# Designing a minibinder against Streptomyces isochorismatase

The target is isochorismatase from Streptomyces.

Target sequence: MNDSTEQTRAAGGPPVTGDQLRATLAGLIGISPDEIEDDANLIHLGLQSLQVMRLATRWRRAGLEVSFGDLAADPTFAAWNDRITRELAKTSA

Starting binder sequence: SNFDWKKLIKEIKGAEFDPKRPFDYFALFLTKFKELSGKKVTKKIIEKIFELVLKVIEKEVSKKDAKEFKKNEKKYIKEAEKFVKKALN

Predicted structure:
């Protein structure tokens, strides 16, 4: 709904991690960030496969080596946060 | 059984095919099947979805990309089995 649209528009800047990533995912799902436990399955929480594809595409356009397959294979905040953090470190270094 | 394959295709219409990452497109269809059906993704289902993806690429993208996708069939089926085991089942 409007929360998902607002999160999508606000994501025009660089990829985010930590609390900002959790809030972005929560907005896409339509739940509170506190409801996303680190190892919880994001798809079971309601994240749609097309949303995952759009995130992967956006992160790749920002220069990160991220694929839909990698994200969908381990769809947790912890796994995604760790991967994006590592990819951002490569870009900054 | 009587899964609505046309609905699956309709639901993924917003996704772009990336010729540099064709497996992602296949993985999207596999994942969408799981979302819509709730059923275990068997090897027969993987093979069915491969053929569906091939037809969609041919119709919506190009015959050239479809031919290239087909050339890698064994590779993508193996990769799909690993993906399904890890992520969907």
């Amino acid at each position: 709904m409007n929360d998902s649209t607002e999160q999508t528009r606000a994501a025009g800047g660089p990829p985010v991690t930590g609390d900002q990533l959790r809030a972005t995912l929560a907005g896409l799902i339509g739940i509170s960030p506190d409801e996303i436990e680190d190892d919880a399955n994001l798809i079971h929480l309601g994240l749609q496969s097309l949303q995952v594809m759009r995130l992967a595409t956006r992160w790749r356009r920002a220069g990160l080596e991220v694929s839909f397959g990698d994200l969908a294979a381990d769809p947790t905040f912890a796994a995604w946060n760790d991967r994006i953090t590592r990819e951002l470190a490569k870009t900054s270094a | 059984s009587n899964f609505d394959w046309k609905k699956l295709i309709k639901e993924i219409k917003g996704a772009e095919f990336d010729p540099k990452r064709p497996f992602d497109y296949f993985a999207l269809f596999l994942t969408k099947f799981k979302e819509l059906s709730g059923k275990k993704v068997t090897k027969k289902i993987i093979e069915k979805i491969f053929e569906l993806v091939l037809k969609v690429i041919e119709k919506e993208v190009s015959k050239k990309d479809a031919k290239e996708f087909k050339k890698n069939e064994k590779k993508y089926i193996k990769e799909a089995e690993k993906f399904v085991k890890k992520a969907l089942n």

All structures and binding outcomes described here are predicted by computer, and none has been measured at the bench.

## The binder's second helix

Q: Binder Asp24 forms a salt bridge with target Arg60, rests against target Ser67 and Phe68, and hydrogen-bonds to the backbone of Phe68 and Gly69. What does D24E do?

A: It ranks about level with the starting design, which stays. Glu24 keeps the salt bridge and packing but loses the backbone hydrogen bonds, and binder Asp18 loses its own bridge to target Arg60. Keeping an acid here may be enough to cushion those losses.

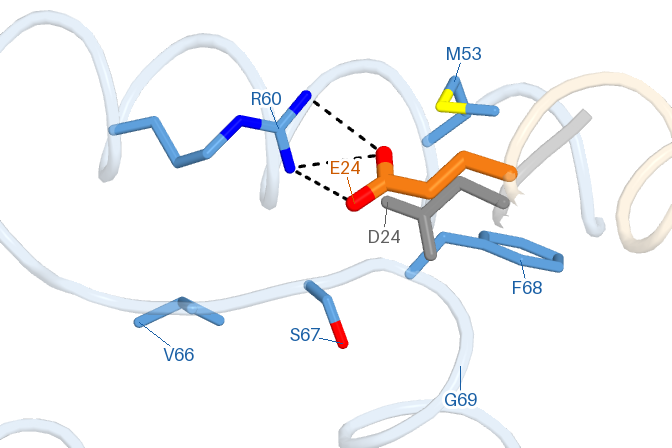
D24E beside target Arg60, Ser67, Phe68 and Gly69, with the old side chain gray, the new one orange and target residues blue. Each close-up shows one of several predicted models, with close polar atoms joined by dashes; only those that persist from model to model count as bonds in the text.

Q: Binder Glu35 lies against target Ser49, hydrogen-bonding to both its side chain and its backbone. How does E35W fare?

A: It ranks far lower, and the binder cannot be placed reliably on the target. Tryptophan is bulky and cannot accept hydrogen bonds as a carboxylate does, and either could explain the drop.

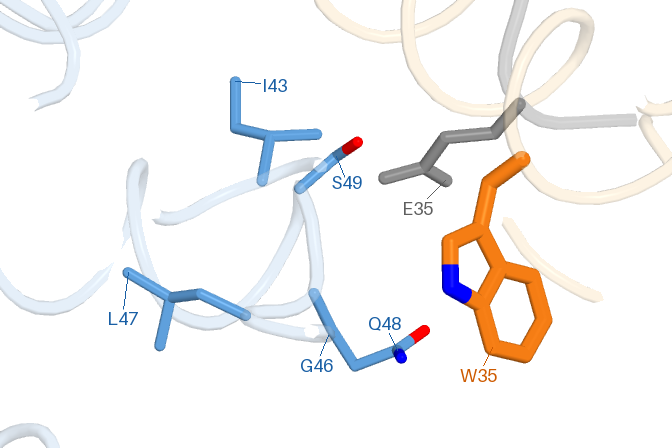
E35W near target Gln48 and Ser49.

Q: What about E35D, which shortens the binder acid that bonds to target Ser49?

A: This is a poorer predicted binder, again with an uncertain placement. Charge alone appears insufficient, perhaps because aspartate lacks the reach.

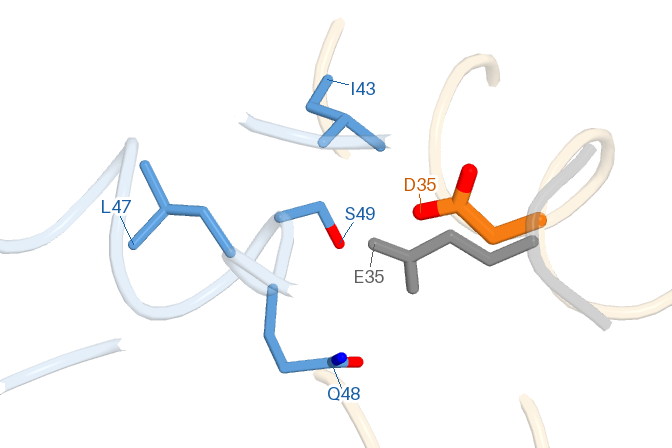
E35D near target Gln48 and Ser49.

## The binder's fourth helix and interface loop

Q: In the fourth helix, binder Ala87 touches target Ala73. What comes of A87V?

A: The modelled interface improves greatly, making this the best design so far. Val87 covers both target Ala72 and Ala73. Elsewhere, binder Lys32 gains a hydrogen bond to target Ser49, while binder Lys86 leaves target Ala73. Valine's extra methyl groups probably bury this small nonpolar patch more fully.

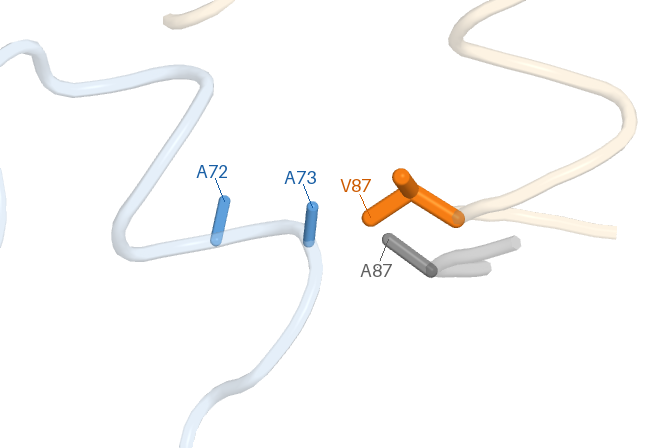
A87V with target Ala72 and Ala73.

Q: In the loop, binder Ala15 only grazes target Leu50 and Met53. What does the same substitution, A15V, do here?

A: It comes out far behind in the prediction. Val15 settles against target Met53 and binder Val87 picks up target Pro75. However, the salt bridges from binder Glu16 to target Arg61 and from binder Asp24 to target Arg60 break, and binder Arg21 stops packing against Arg60. The added bulk may push the binder away from these arginines.

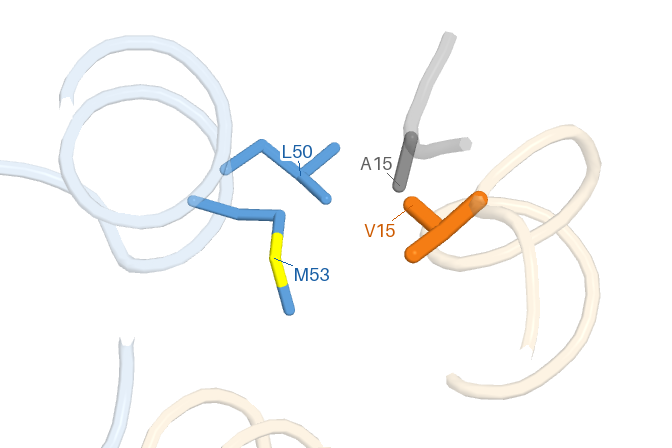
A15V with target Leu50 and Met53.

Q: Binder Arg21 lies against target Arg60 and Ser67, close to the former's positive charge, and forms a salt bridge with target Glu65. What is the effect of R21Y?

A: It ranks higher and is carried forward with A87V. Tyr21 keeps the packing against target Arg60 and Ser67 without bringing a charge. Relief from repulsion probably outweighs the lost salt bridge.

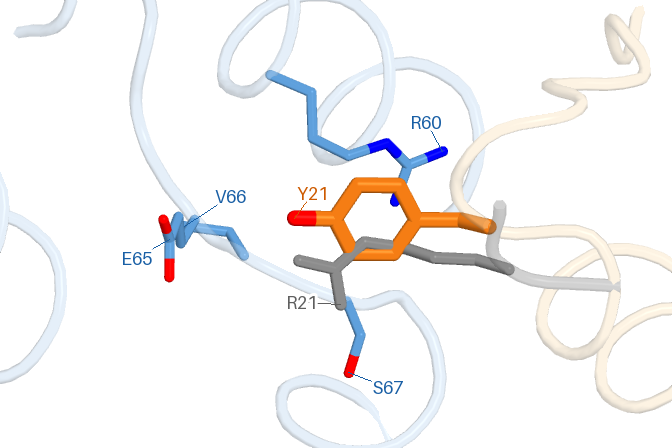
R21Y among target Arg60, Glu65 and Ser67.

Q: Binder Phe83, in the fourth helix, covers target Gly69 and Ala72. How does F83D compare?

A: The modelled interface deteriorates sharply. Asp83 makes no lasting contact with the target, and binder Val87 loses target Ala72. A short, charged side chain seems a poor replacement for a broad ring over this nonpolar surface.

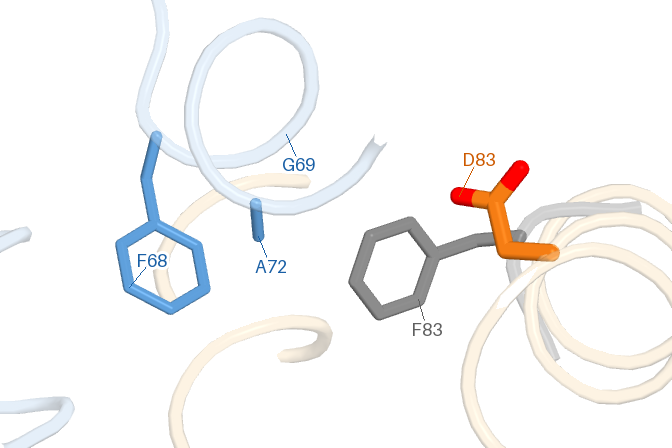
F83D near target Phe68, Gly69 and Ala72.

## Around target Phe68 and Ser49

Q: In the best design so far, binder Asp24 touches target Met53, Ser67 and Phe68, pairs with target Arg60, and bonds to the backbone of Phe68 and Gly69. What happens with D24I?

A: The substitution is predicted to be very damaging, and no dependable bound arrangement emerges. Isoleucine's side chain offers neither charge nor hydrogen bonds. Since glutamate is tolerated, the missing carboxylate is the likely cause.

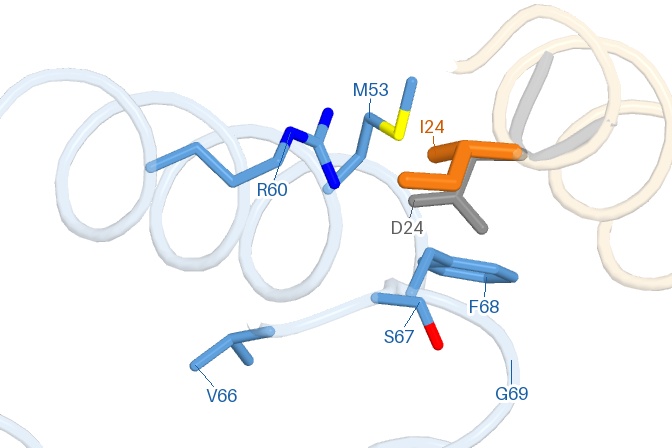
D24I laid onto the earlier design's pose, near target Arg60, Phe68 and Gly69.

Q: Binder Glu35 still hydrogen-bonds to the side chain and backbone of target Ser49. Where does E35H rank?

A: It ranks lower. His35 finds no stable partner on the target, and binder Lys32 also loses its bond to Ser49. Histidine can form hydrogen bonds, but its mostly neutral ring apparently cannot stand in for glutamate.

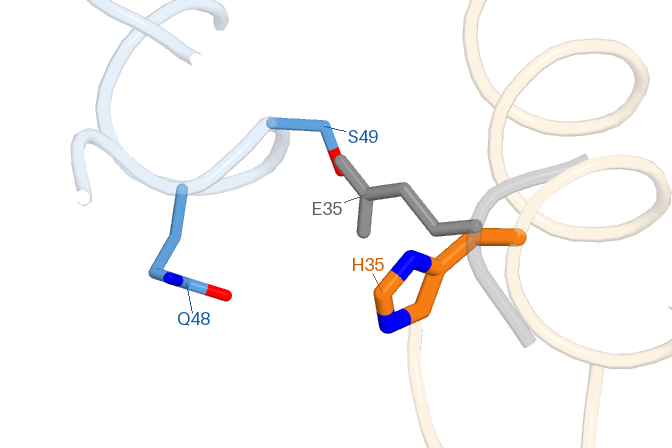
E35H beside target Gln48 and Ser49.

Q: Binder Thr31, in the second helix, sits against target Phe68. What does T31Y change?

A: It is predicted to be tolerated, with no clear gain, so Thr31 stays. Tyr31 reaches target Ser49 and Ala72 as well as Phe68. The contacts do not explain why this wider coverage brings no benefit.

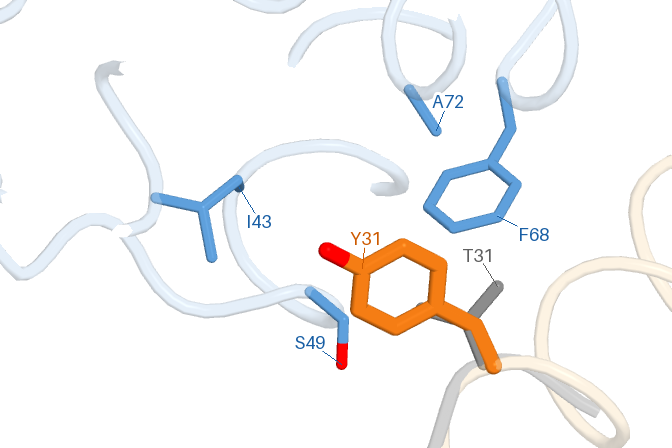
T31Y with target Ser49, Phe68 and Ala72.

Q: E35V puts a small, branched side chain where binder Glu35 bonds to target Ser49. What follows?

A: The variant comes out behind in the prediction. Val35 has no consistent contact with the target, and the bond from binder Lys32 to Ser49 disappears. Valine probably lacks both the length and the polarity needed.

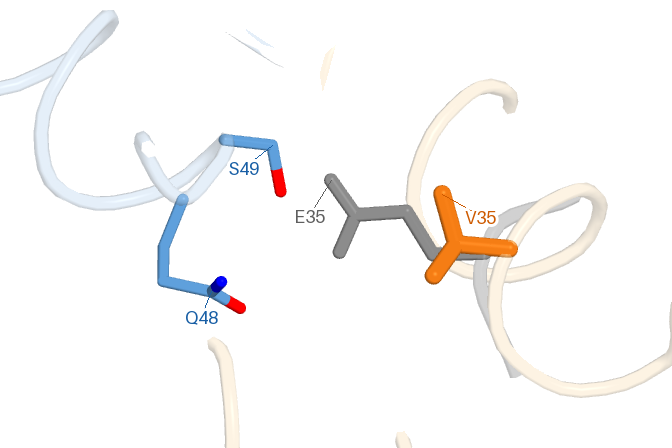
E35V beside target Gln48 and Ser49.

## The loop opposite target Arg61

Q: Binder Glu16 forms a salt bridge with target Arg61. How does the design respond to E16K?

A: It becomes a poorer predicted binder. The bridge is gone, and Lys16 merely brushes target Met53. Reversing the charge likely turns attraction to this arginine-rich helix into repulsion.

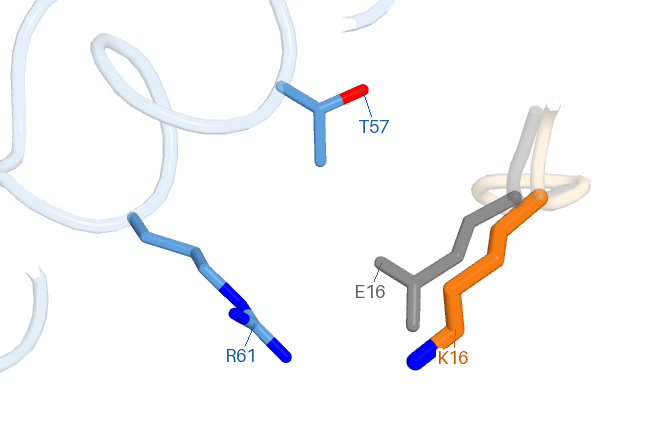
E16K near target Thr57 and Arg61.

## Along the binder's second and fourth helices

Q: T31S removes a methyl group from binder Thr31, which touches target Phe68. What is the result?

A: The modelled interface improves, and T31S joins the best design so far. Ser31 still meets target Phe68, while binder Lys32 loses its hydrogen bond to target Ser49. Those contacts leave the gain unexplained, and simple relief of crowding fits poorly with tyrosine being tolerated here.

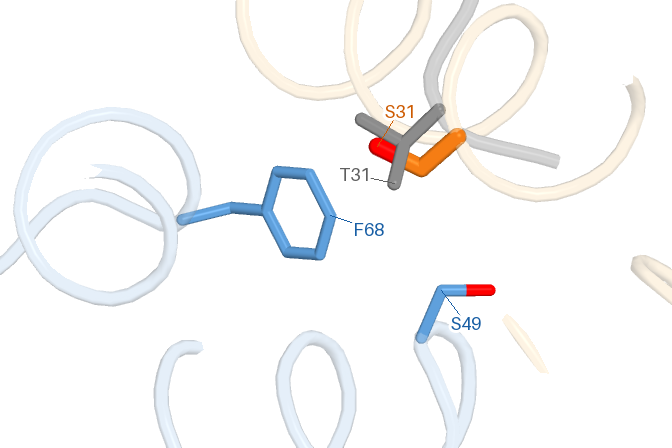
T31S with target Ser49 and Phe68.

Q: Binder Val84, in the fourth helix, has no persistent contact with the target. What does V84A do?

A: The ranking is essentially unchanged, and the substitution is not kept. Ala84 does not engage the target either, which probably explains the indifference.

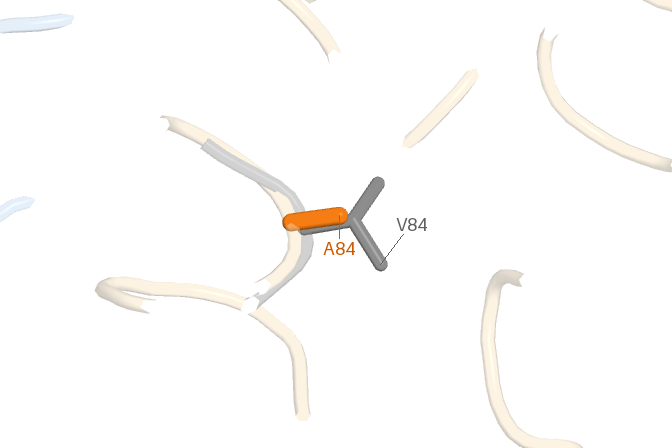
V84A, with no target residue close enough to be drawn.

Q: Binder Glu35 rests on target Ser49 and bonds to its side chain and backbone. How does E35F turn out?

A: It ranks far below the best design so far. Phe35 only skims target Gln48, and the bonds to Ser49 are lost. Every replacement tried here falls behind, suggesting that glutamate's length and carboxylate both matter, with large aromatic rings costing most.

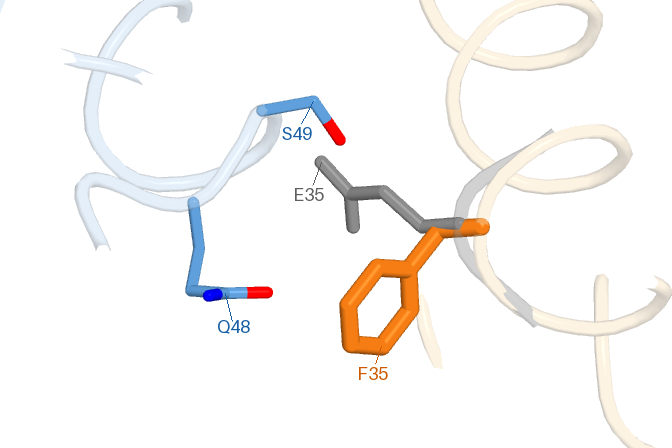
E35F beside target Gln48 and Ser49.

Q: Binder Lys32, in the second helix, now makes only glancing contact with target Ser49 and Leu50. What does a trial of K32Y show?

A: The substitution is predicted to be damaging and is set aside. Tyr32 packs against target Leu50, and binder Leu28 gains contact with the same residue. The added packing does not account for the decline.

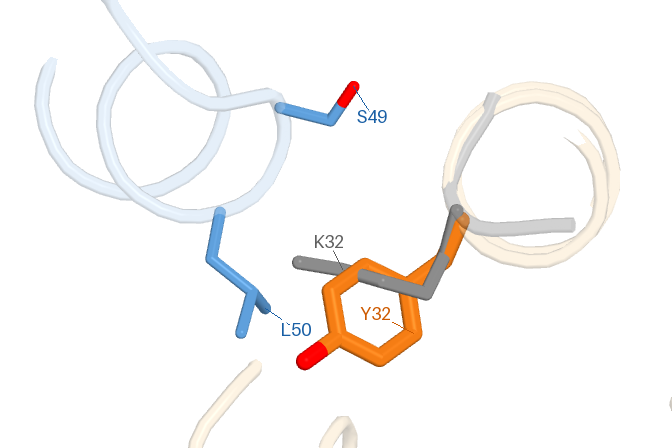
K32Y with target Ser49 and Leu50.

## The whole interface

The best design overall carries A87V, R21Y and T31S. It is a far better predicted binder than the starting design, and its interface is modelled with confidence.

Final binder sequence: SNFDWKKLIKEIKGAEFDPKYPFDYFALFLSKFKELSGKKVTKKIIEKIFELVLKVIEKEVSKKDAKEFKKNEKKYIKEAEKFVKKVLN

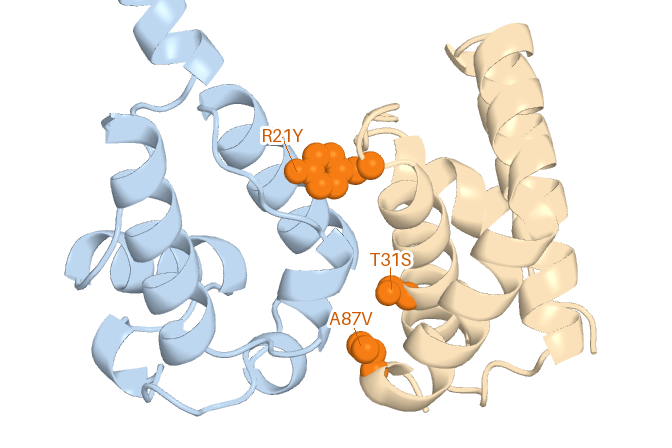
The final complex, with the target pale blue, the binder pale orange and the side chains changed by R21Y, T31S and A87V as orange spheres.

## What this target wants from a binder

The predictions favor acids facing the target's arginines: binder Glu16 pairs with target Arg61, and binder Asp18 and Asp24 pair with target Arg60. Asp24 also bonds to the target backbone at Phe68 and Gly69, though glutamate serves about as well overall. At binder position 21, neutral tyrosine is preferred to arginine. At position 35, glutamate's hydrogen bonds to target Ser49 find no substitute among the residues tried, even aspartate.

For the target's Ala72 and Ala73 patch, the predictions favor nonpolar cover from binder Phe83 and Val87. Binder Ala27, Leu28 and Ser31 meet target Phe68, with serine the best of the residues tried at position 31.

The modelled results argue against removing the acids at binder positions 16, 24 and 35, putting an acid at 83, or introducing valine at 15 or tyrosine at 32. Extra packing alone does not guarantee a better predicted binder, especially when it comes at the expense of the salt bridges to target Arg60 and Arg61.